# Side-chain swaps in a minibinder against a bacterial CENP-V/GFA domain-containing protein

The binder covers a surface of the target, a bacterial CENP-V/GFA domain-containing protein, where loops and strands meet a helix near the C terminus. Aromatic and aliphatic side chains lie there among glutamates and exposed backbone groups. The binder is a helical protein of 90 residues. All structures and binding effects described here are computed, not measured.

Target sequence: MIGQMEQVMRQGHCHCKSVCYEFGGSPLTCYACHCTDCQSSTGSAFTLSMIVNQSDVTVIEGSVAVDGFSHNGADIERHHCESCGSVLWFSGKEYPGILALKPGSFDDTSWFSPVAHLWVRSKQPWLVLNSSIKQFEEQPEMAELFGLWESLNR

Starting binder sequence: SVAVDHEMVKQIMGELNPEKRALVRAHIADYRVEMRAAKREFRAAMRAARASGGNAEQNVAEARKNGKRKQRAVEDRLLIQLIMLLRQQN

Predicted structure:
């Protein structure tokens, strides 16, 4: 056998584990968002998003349901486990071929970190953020988030 | 503000092979068409919002927010395409 590929494949699953997926690429970026919409939609203080190429994600087991909603005039599609309802990723027409994956669904969550905190002006006050991670009062440009990822994860 | 910078595009083009340079030129052409359409839609939405009477202030604020979001998405799509082409070559 001539050589093994050095490609790292990551796996993830929904809460009930009936849906499993693989991710075989490099993220474009990863961030924590503290906006009030992210708080209300998750019931948490913030949410993580990992921006990935759709072609790098494959569902290997189970059924993913899709439902849509409008948010600030944008049509957003929520992809979730058909059985337990866990959200795995979002997509939208404005960013074809791109997924906002929920990286808490990975089997191993130790290989990534968010490169920024977004919307810290509405961050819950009890949270103390690591000062080495970039903080934005509101929404930064996506180019800046892509650049932060590239510089920290080469 | 991070608009797609002509200097950044020029630098990326210099690193790409001829096949991928042609793809970049096609993506730039699409970007120009899409940005022009987004700006037309924004101007029309702003005119309608200003003419909406008692709700004009709220409608103008919403139209401005939606217009900025759509234009930013057009810029982001071009940038994503350029990043993907660079990764494919490297």
């Amino acid at each position: 056998m001539i050589g093994q590929m050095e490609q790292v494949m990551r796996q993830g699953h929904c809460h009930c584990k009936s849906v499993c997926y693989e991710f075989g690429g490099s993220p474009l970026t990863c961030y924590a968002c503290h906006c009030t919409d992210c708080q209300s939609s998750t019931g948490s203080a913030f949410t993580l998003s990992m921006i990935v190429n759709q072609s790098d994600v494959t569902v290997i087991e189970g059924s993913v349901a899709v439902d849509g909603f409008s948010h600030n005039g944008a049509d957003i599609e929520r992809h979730h486990c058909e059985s337990c309802g866990s959200v795995l990723w979002f997509s939208g027409k404005e960013y074809p071929g791109i997924l906002a994956l929920k990286p808490g669904s990975f089997d191993d969550t130790s290989w990534f970190s968010p490169v920024a905190h977004l919307w810290v002006r509405s961050k819950q006050p009890w949270l103390v953020l690591n000062s080495s991670i970039k903080q934005f009062e509101e929404q930064p440009e996506m180019a800046e988030l892509f650049g932060l990822w590239e510089s920290l994860n080469r | 503000s991070v608009a797609v910078d002509h200097e950044m595009v020029k630098q990326i083009m210099g690193e790409l092979n001829p096949e991928k340079r042609a793809l970049v030129r096609a993506h730039i052409a699409d970007y120009r068409v899409e940005m022009r359409a987004a700006k037309r839609e924004f101007r029309a939405a702003m005119r309608a919002a200003r003419a909406s009477g008692g709700n004009a202030e709220q409608n103008v604020a919403e139209a401005r927010k939606n217009g900025k979001r759509k234009q930013r998405a057009v810029e982001d799509r071009l940038l994503i395409q350029l990043i993907m082409l660079l990764r494919q070559q490297n």

The starting design meets the target through helix 3 and is the initial running best. Each variant is built from the running best and compared with it. Swapped positions always belong to the binder.

## Helix 3 and the adjoining helix 1

The first variant combines A to T at position 73, D to G at position 76 and M to N at position 84, all in helix 3. Binder A73 rests against target E94 and Y95, D76 hydrogen-bonds to target Y95 and touches M142, and binder M84 contacts target L28 and N53. For the complex, the combination is predicted to be a strongly affinity-reducing change. T73 keeps the same partners, G76 loses the hydrogen bond, and N84 trades its packing for a hydrogen bond to target N53. Reduced packing may contribute, but the swaps cannot be judged separately.

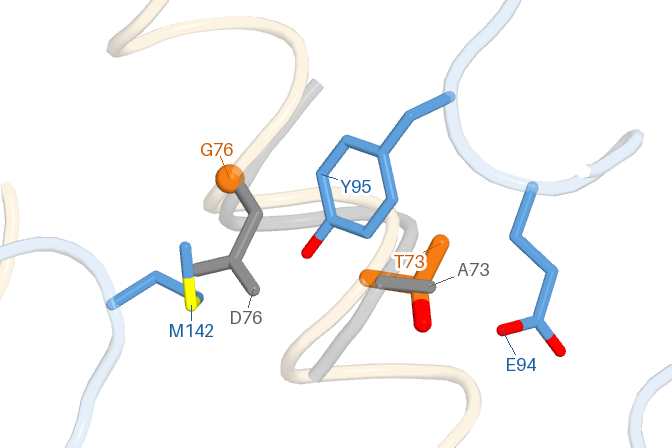
A to T at position 73 and D to G at position 76, with old side chains gray, new ones orange, and target E94, Y95 and M142 blue. Each close-up shows one of several predicted models, with close polar atoms joined by dashes; the text counts only contacts that most of the models share.

D to H at position 5 replaces a helix 1 residue with no stable target contact. The variant shows better predicted binding and becomes the running best. H5 lies against target A143, binder V4 gains target A143 and E144, and binder M8 reaches target F146, although binder R72 loses its salt bridge to target E141. Removing a negative charge plausibly lets helix 1 settle against this acidic stretch.

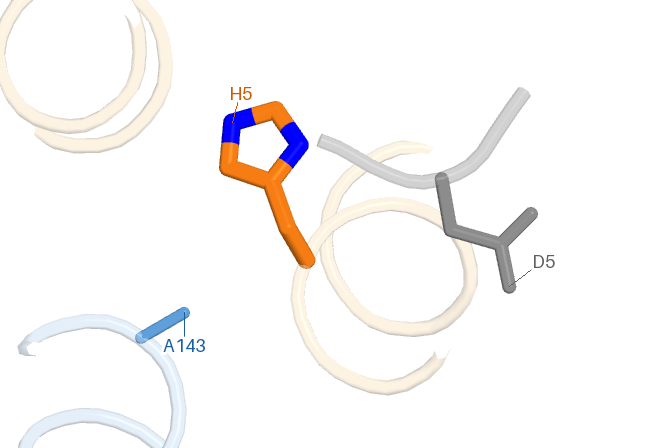
D to H at position 5 beside target A143, with the old binder laid onto the new pose.

L to H at position 79 alters a helix 3 leucine that sits against target A143 and F146. Under this swap, computed affinity goes down. H79 retains both partners, but the contacts just gained by binder V4 and M8 disappear. The polar imidazole probably suits this nonpolar patch less well than leucine.

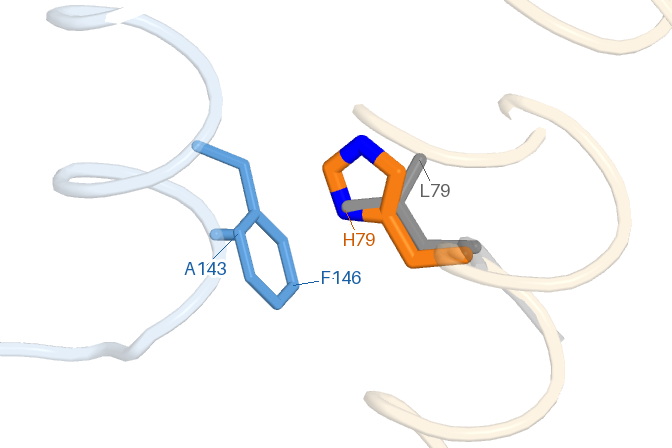
L to H at position 79, with target A143 and F146.

## Borders of the interface

R to T at position 87 replaces an arginine, late in helix 3, that hydrogen-bonds to the backbone of target S26 and P27 and pairs with target E150. The swap is modelled as a strongly affinity-reducing change. T87 makes no lasting contact, and the same helix 1 contacts are lost again. Threonine appears too short to reach the loop and has no charge to offer the glutamate.

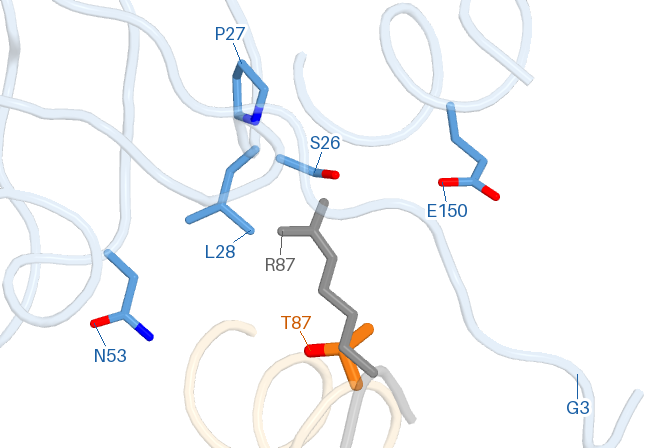
R to T at position 87, with target residues including S26, P27 and E150.

E to R at position 75 reverses the charge of a helix 3 residue lying near target E141. This variant shows better binding in the prediction and is carried forward. R75 forms a salt bridge with that glutamate, so the likely benefit is repulsion turned into attraction. Binder S1 also gains a backbone hydrogen bond to target E144 and binder R72 meets target Q139, while binder M8 leaves target G147.

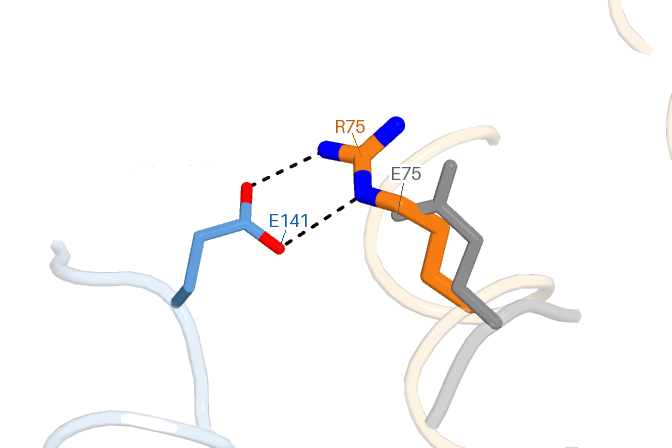
E to R at position 75, with target E141.

M to Y at position 84 puts an aromatic ring where methionine touches target L28 and N53. Predicted affinity holds steady, and the running best keeps methionine. Y84 preserves both contacts and adds a hydrogen bond to the backbone of target N53, while binder R77 loses its packing against target E94. The site seems to accept either large side chain.

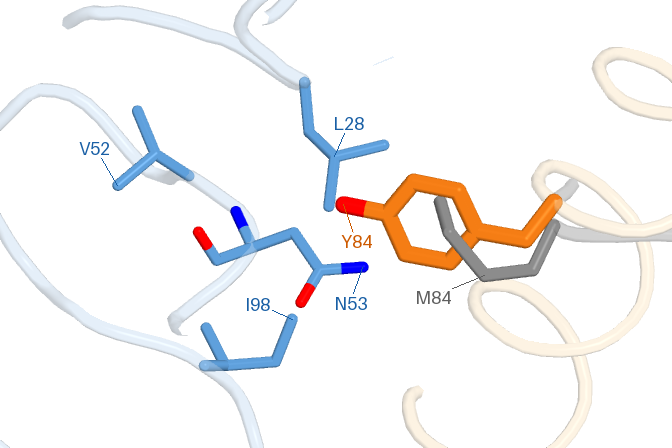
M to Y at position 84, with target L28, V52, N53 and I98.

N to T at position 66 changes a helix 3 residue that only grazes target N72 and G73. It is computed to be an affinity-neutral change and is not retained. T66 still brushes target N72, while binder L86 gains contact with target I2 and binder R87 pairs with target E150. Position 66 is probably too peripheral for this swap to matter.

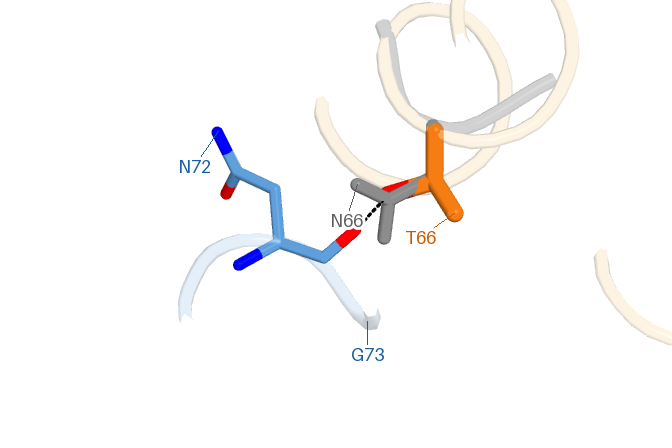
N to T at position 66, with target N72 and G73.

## The surface around target Y95 and the supporting helices

D to W at position 76 replaces the aspartate that hydrogen-bonds to target Y95, touches M142 and lies near the like-charged E141. The variant shows far poorer predicted binding. It cannot be placed reliably on the target, so its contacts are unknown. The indole may be too bulky for the space under helix 3.

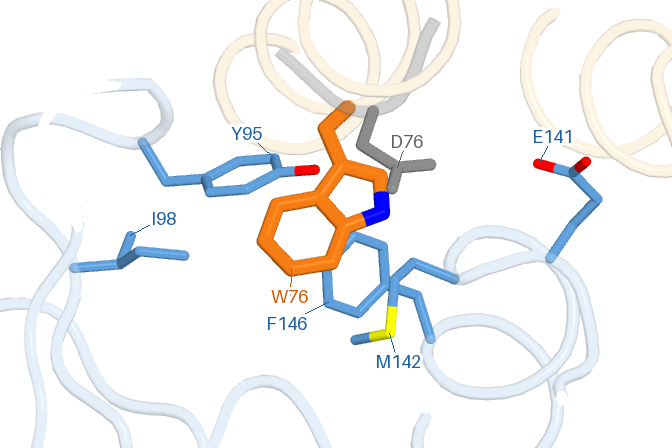
D to W at position 76, with target Y95, I98, E141, M142 and F146.

I to R at position 80 changes a helix 3 residue nestled among target Y95, I98 and F146. Under this swap, expected affinity goes down sharply. No dependable model of the complex emerges, but burying a long, charged side chain among largely nonpolar neighbours is a likely cost.

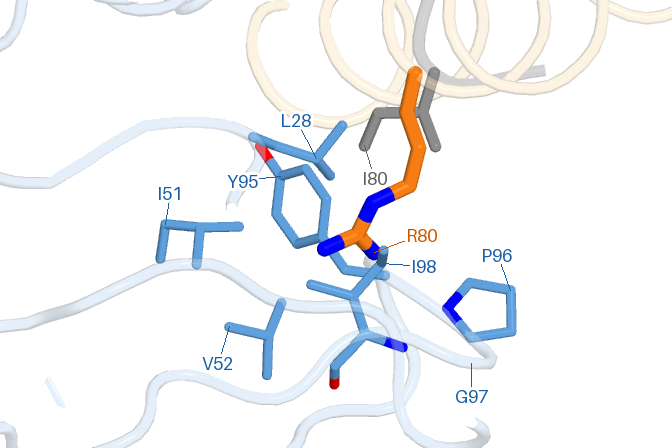
I to R at position 80, with the variant laid onto the earlier design's pose near target L28, Y95, P96 and I98.

The next variant combines V to A at position 4, V to G at position 24 and F to H at position 42. Binder V4 contacts target A143 and E144, whereas the other two, in helix 2, have no persistent target partner. Together they make a predicted affinity-neutral change, and none is kept. A4 only skims its partners, G24 and H42 stay off the interface, and binder I80 loses target Y95. The valine contact therefore seems dispensable in this combination.

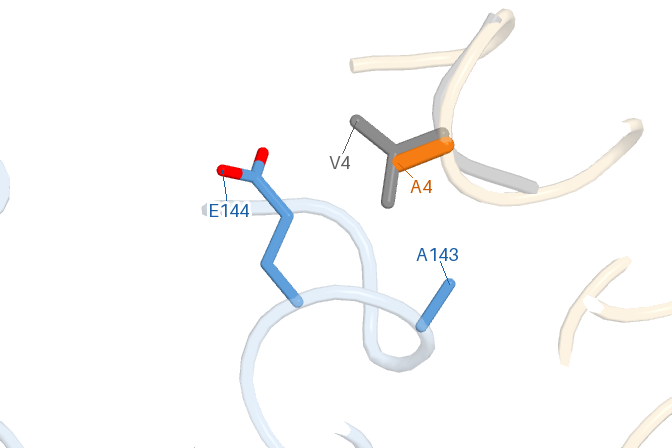
V to A at position 4, with target A143 and E144.

E to Q at position 34 removes a charge from a helix 2 residue that does not engage the target. The variant shows essentially unchanged binding in the model and is set aside. Q34 likewise finds no partner, which probably explains the result, although binder R69 loses a hydrogen bond to the backbone of target N72.

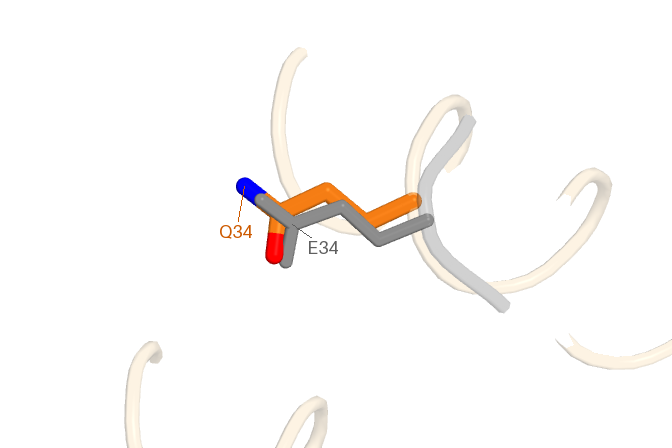
E to Q at position 34, with no target residue close enough to be drawn.

D to F at position 76 exchanges the aspartate against target Y95 and M142 for a phenyl ring. Predicted affinity goes down steeply. F76 contacts target Y95, I98, M142 and F146, but the binder shifts. Binder S1 and V4 move onto target E141 and binder R69 pairs with target D75, while binder S1, V4 and M8 lose target E144, A143 and F146, respectively. As with tryptophan, bulk here appears to prevent the original seating, however well the ring matches its neighbours chemically.

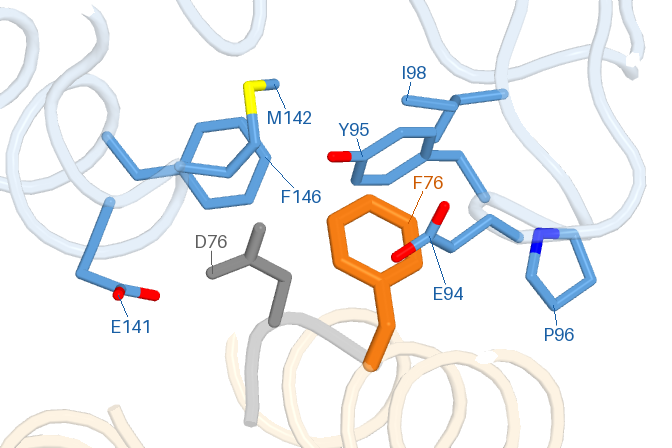
D to F at position 76, with target residues including Y95, I98, M142 and F146.

Another variant joins V to G at position 24, D to G at position 76 and L to R at position 86. Of the old residues, only D76 consistently touches the target, at Y95 and M142. The set is predicted to be an affinity-enhancing change, and all three swaps enter the running best. R86, in helix 3, forms a salt bridge with target E150, G76 lightly meets target Y95, M142 and F146, and G24 has no partner. Binder R75 and R87 gain packing against target E141 and S26, respectively.

The new charge pair and the removal of an acid near target E141 may both help, but neither is isolated. G76 also occurs in the much poorer first variant, so glycine alone does not determine the outcome.

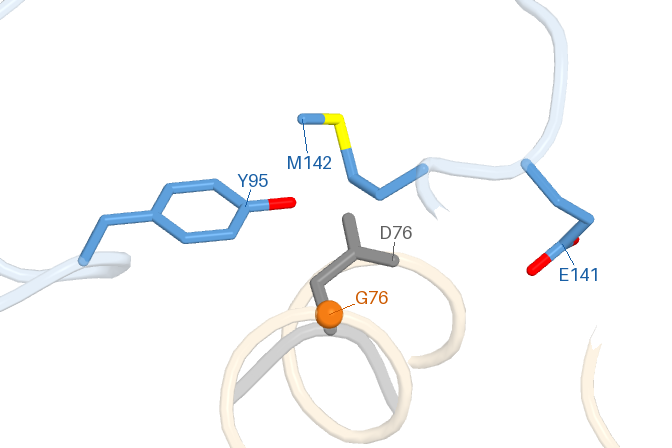
D to G at position 76, with target Y95, E141 and M142.

## Contacts along target Q139 to F146

S to D at position 1 changes the binder's N-terminal loop residue, which makes a backbone hydrogen bond with target E144. The variant shows unchanged predicted binding, and serine stays. D1 makes the same bond, consistent with a contact that depends little on the side chain.

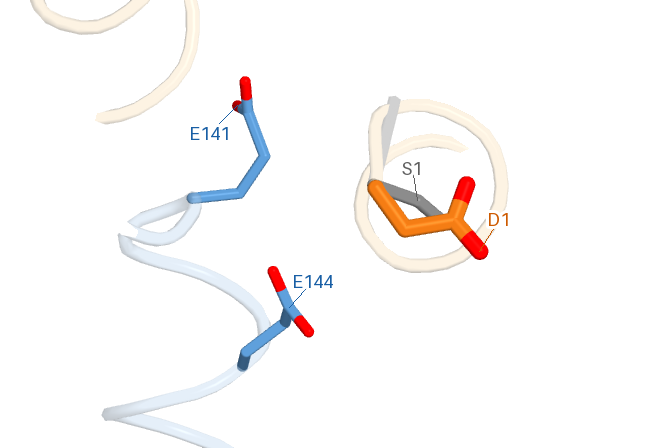
S to D at position 1, with target E141 and E144.

R to I at position 72 shortens a helix 3 side chain lying along target Q139 and E141. Computed affinity holds steady, and the swap is not adopted. I72 keeps only the contact with target E141. The arginine forms no salt bridge in the running best, which may be why its charge is expendable.

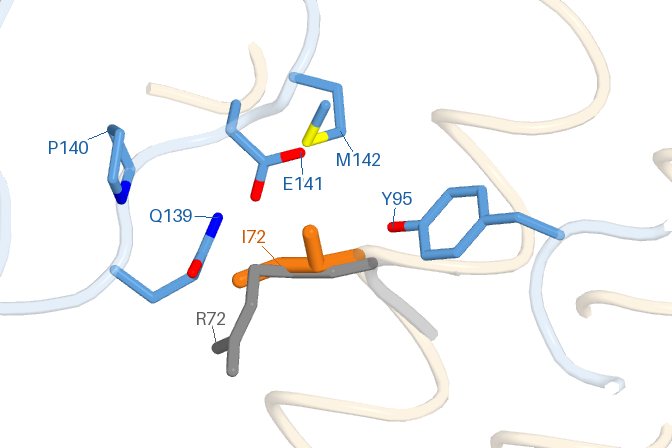
R to I at position 72, with target residues including Q139, P140 and E141.

M to E at position 8 comes together with A to V at position 73 and G to D at position 76. Beforehand, M8 contacts target A143 and F146, A73 contacts target E94 and Y95, and G76 just reaches target Y95, M142 and F146. The combination is modelled as a strongly affinity-reducing change. E8 merely brushes target A143, V73 keeps its partners, and D76 regains the hydrogen bond to target Y95 along with its proximity to E141. Binder S1 and V4 lose target E144, and binder R69 loses target A74. Added acids facing an acidic surface, or crowding by the branched valine, could each contribute.

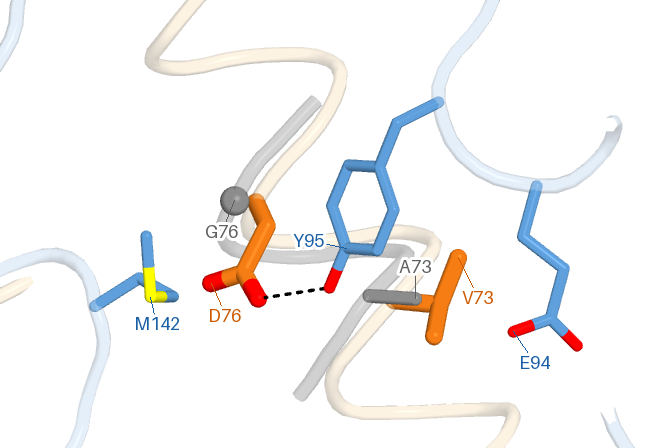
G to D at position 76 and A to V at position 73, with target E94, Y95 and M142.

M to L at position 8 places a different nonpolar residue where helix 1 meets target A143 and F146. The variant shows about the same predicted binding, so methionine remains. L8 touches only target A143, and binder R77 loses target P96. Reaching the phenylalanine from position 8 is apparently not essential.

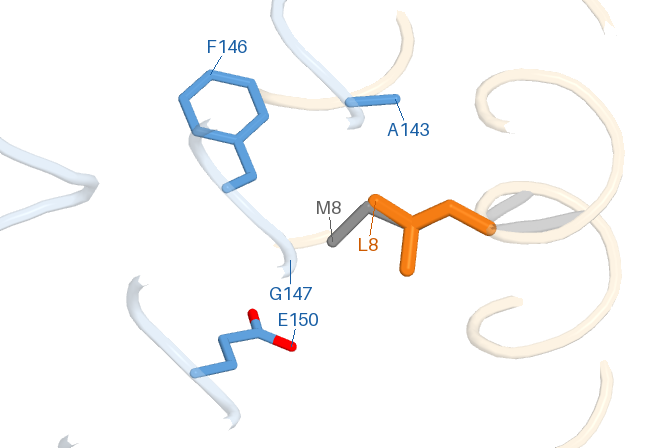
M to L at position 8, with target A143, F146, G147 and E150.

## The complete interface

The overall best design carries D to H at position 5, V to G at position 24, E to R at position 75, D to G at position 76 and L to R at position 86. Its predicted binding is far better than that of the start, and its interface is modelled with confidence.

Final binder sequence: SVAVHHEMVKQIMGELNPEKRALGRAHIADYRVEMRAAKREFRAAMRAARASGGNAEQNVAEARKNGKRKQRAVRGRLLIQLIMLRRQQN

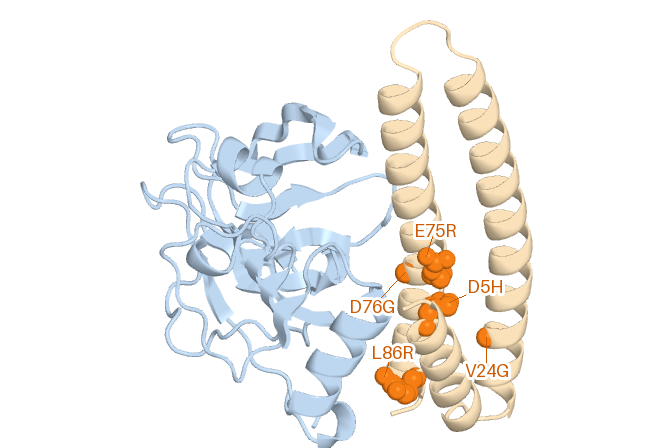
The whole final complex, with the target pale blue, the binder pale orange and side chains that differ from the start as orange spheres.

The predictions favor a nonpolar centre on helix 3, with binder L79, I80 and I83 covering target L28, Y95, I98, A143 and F146, and methionine or tyrosine at position 84 beside target N53. The best design keeps positions 73 and 76 small, although the alanine and glycine are only assessed in combined swaps.

Around that centre, they favor arginine at position 75 for target E141, arginine at position 87 for the backbone of target S26 and P27, and histidine over aspartate at position 5. Binder R86, paired with target E150, fits this pattern without being tested alone, as do the unvaried R69 and R77 at target E94. Positions 1, 8, 34, 66 and 72 tolerate the single swaps tried. The predictions argue against polar or charged residues at positions 79 and 80, aromatic bulk at position 76, a short side chain at position 87, and acids at positions 5 and 75 facing the target's glutamate-rich edge.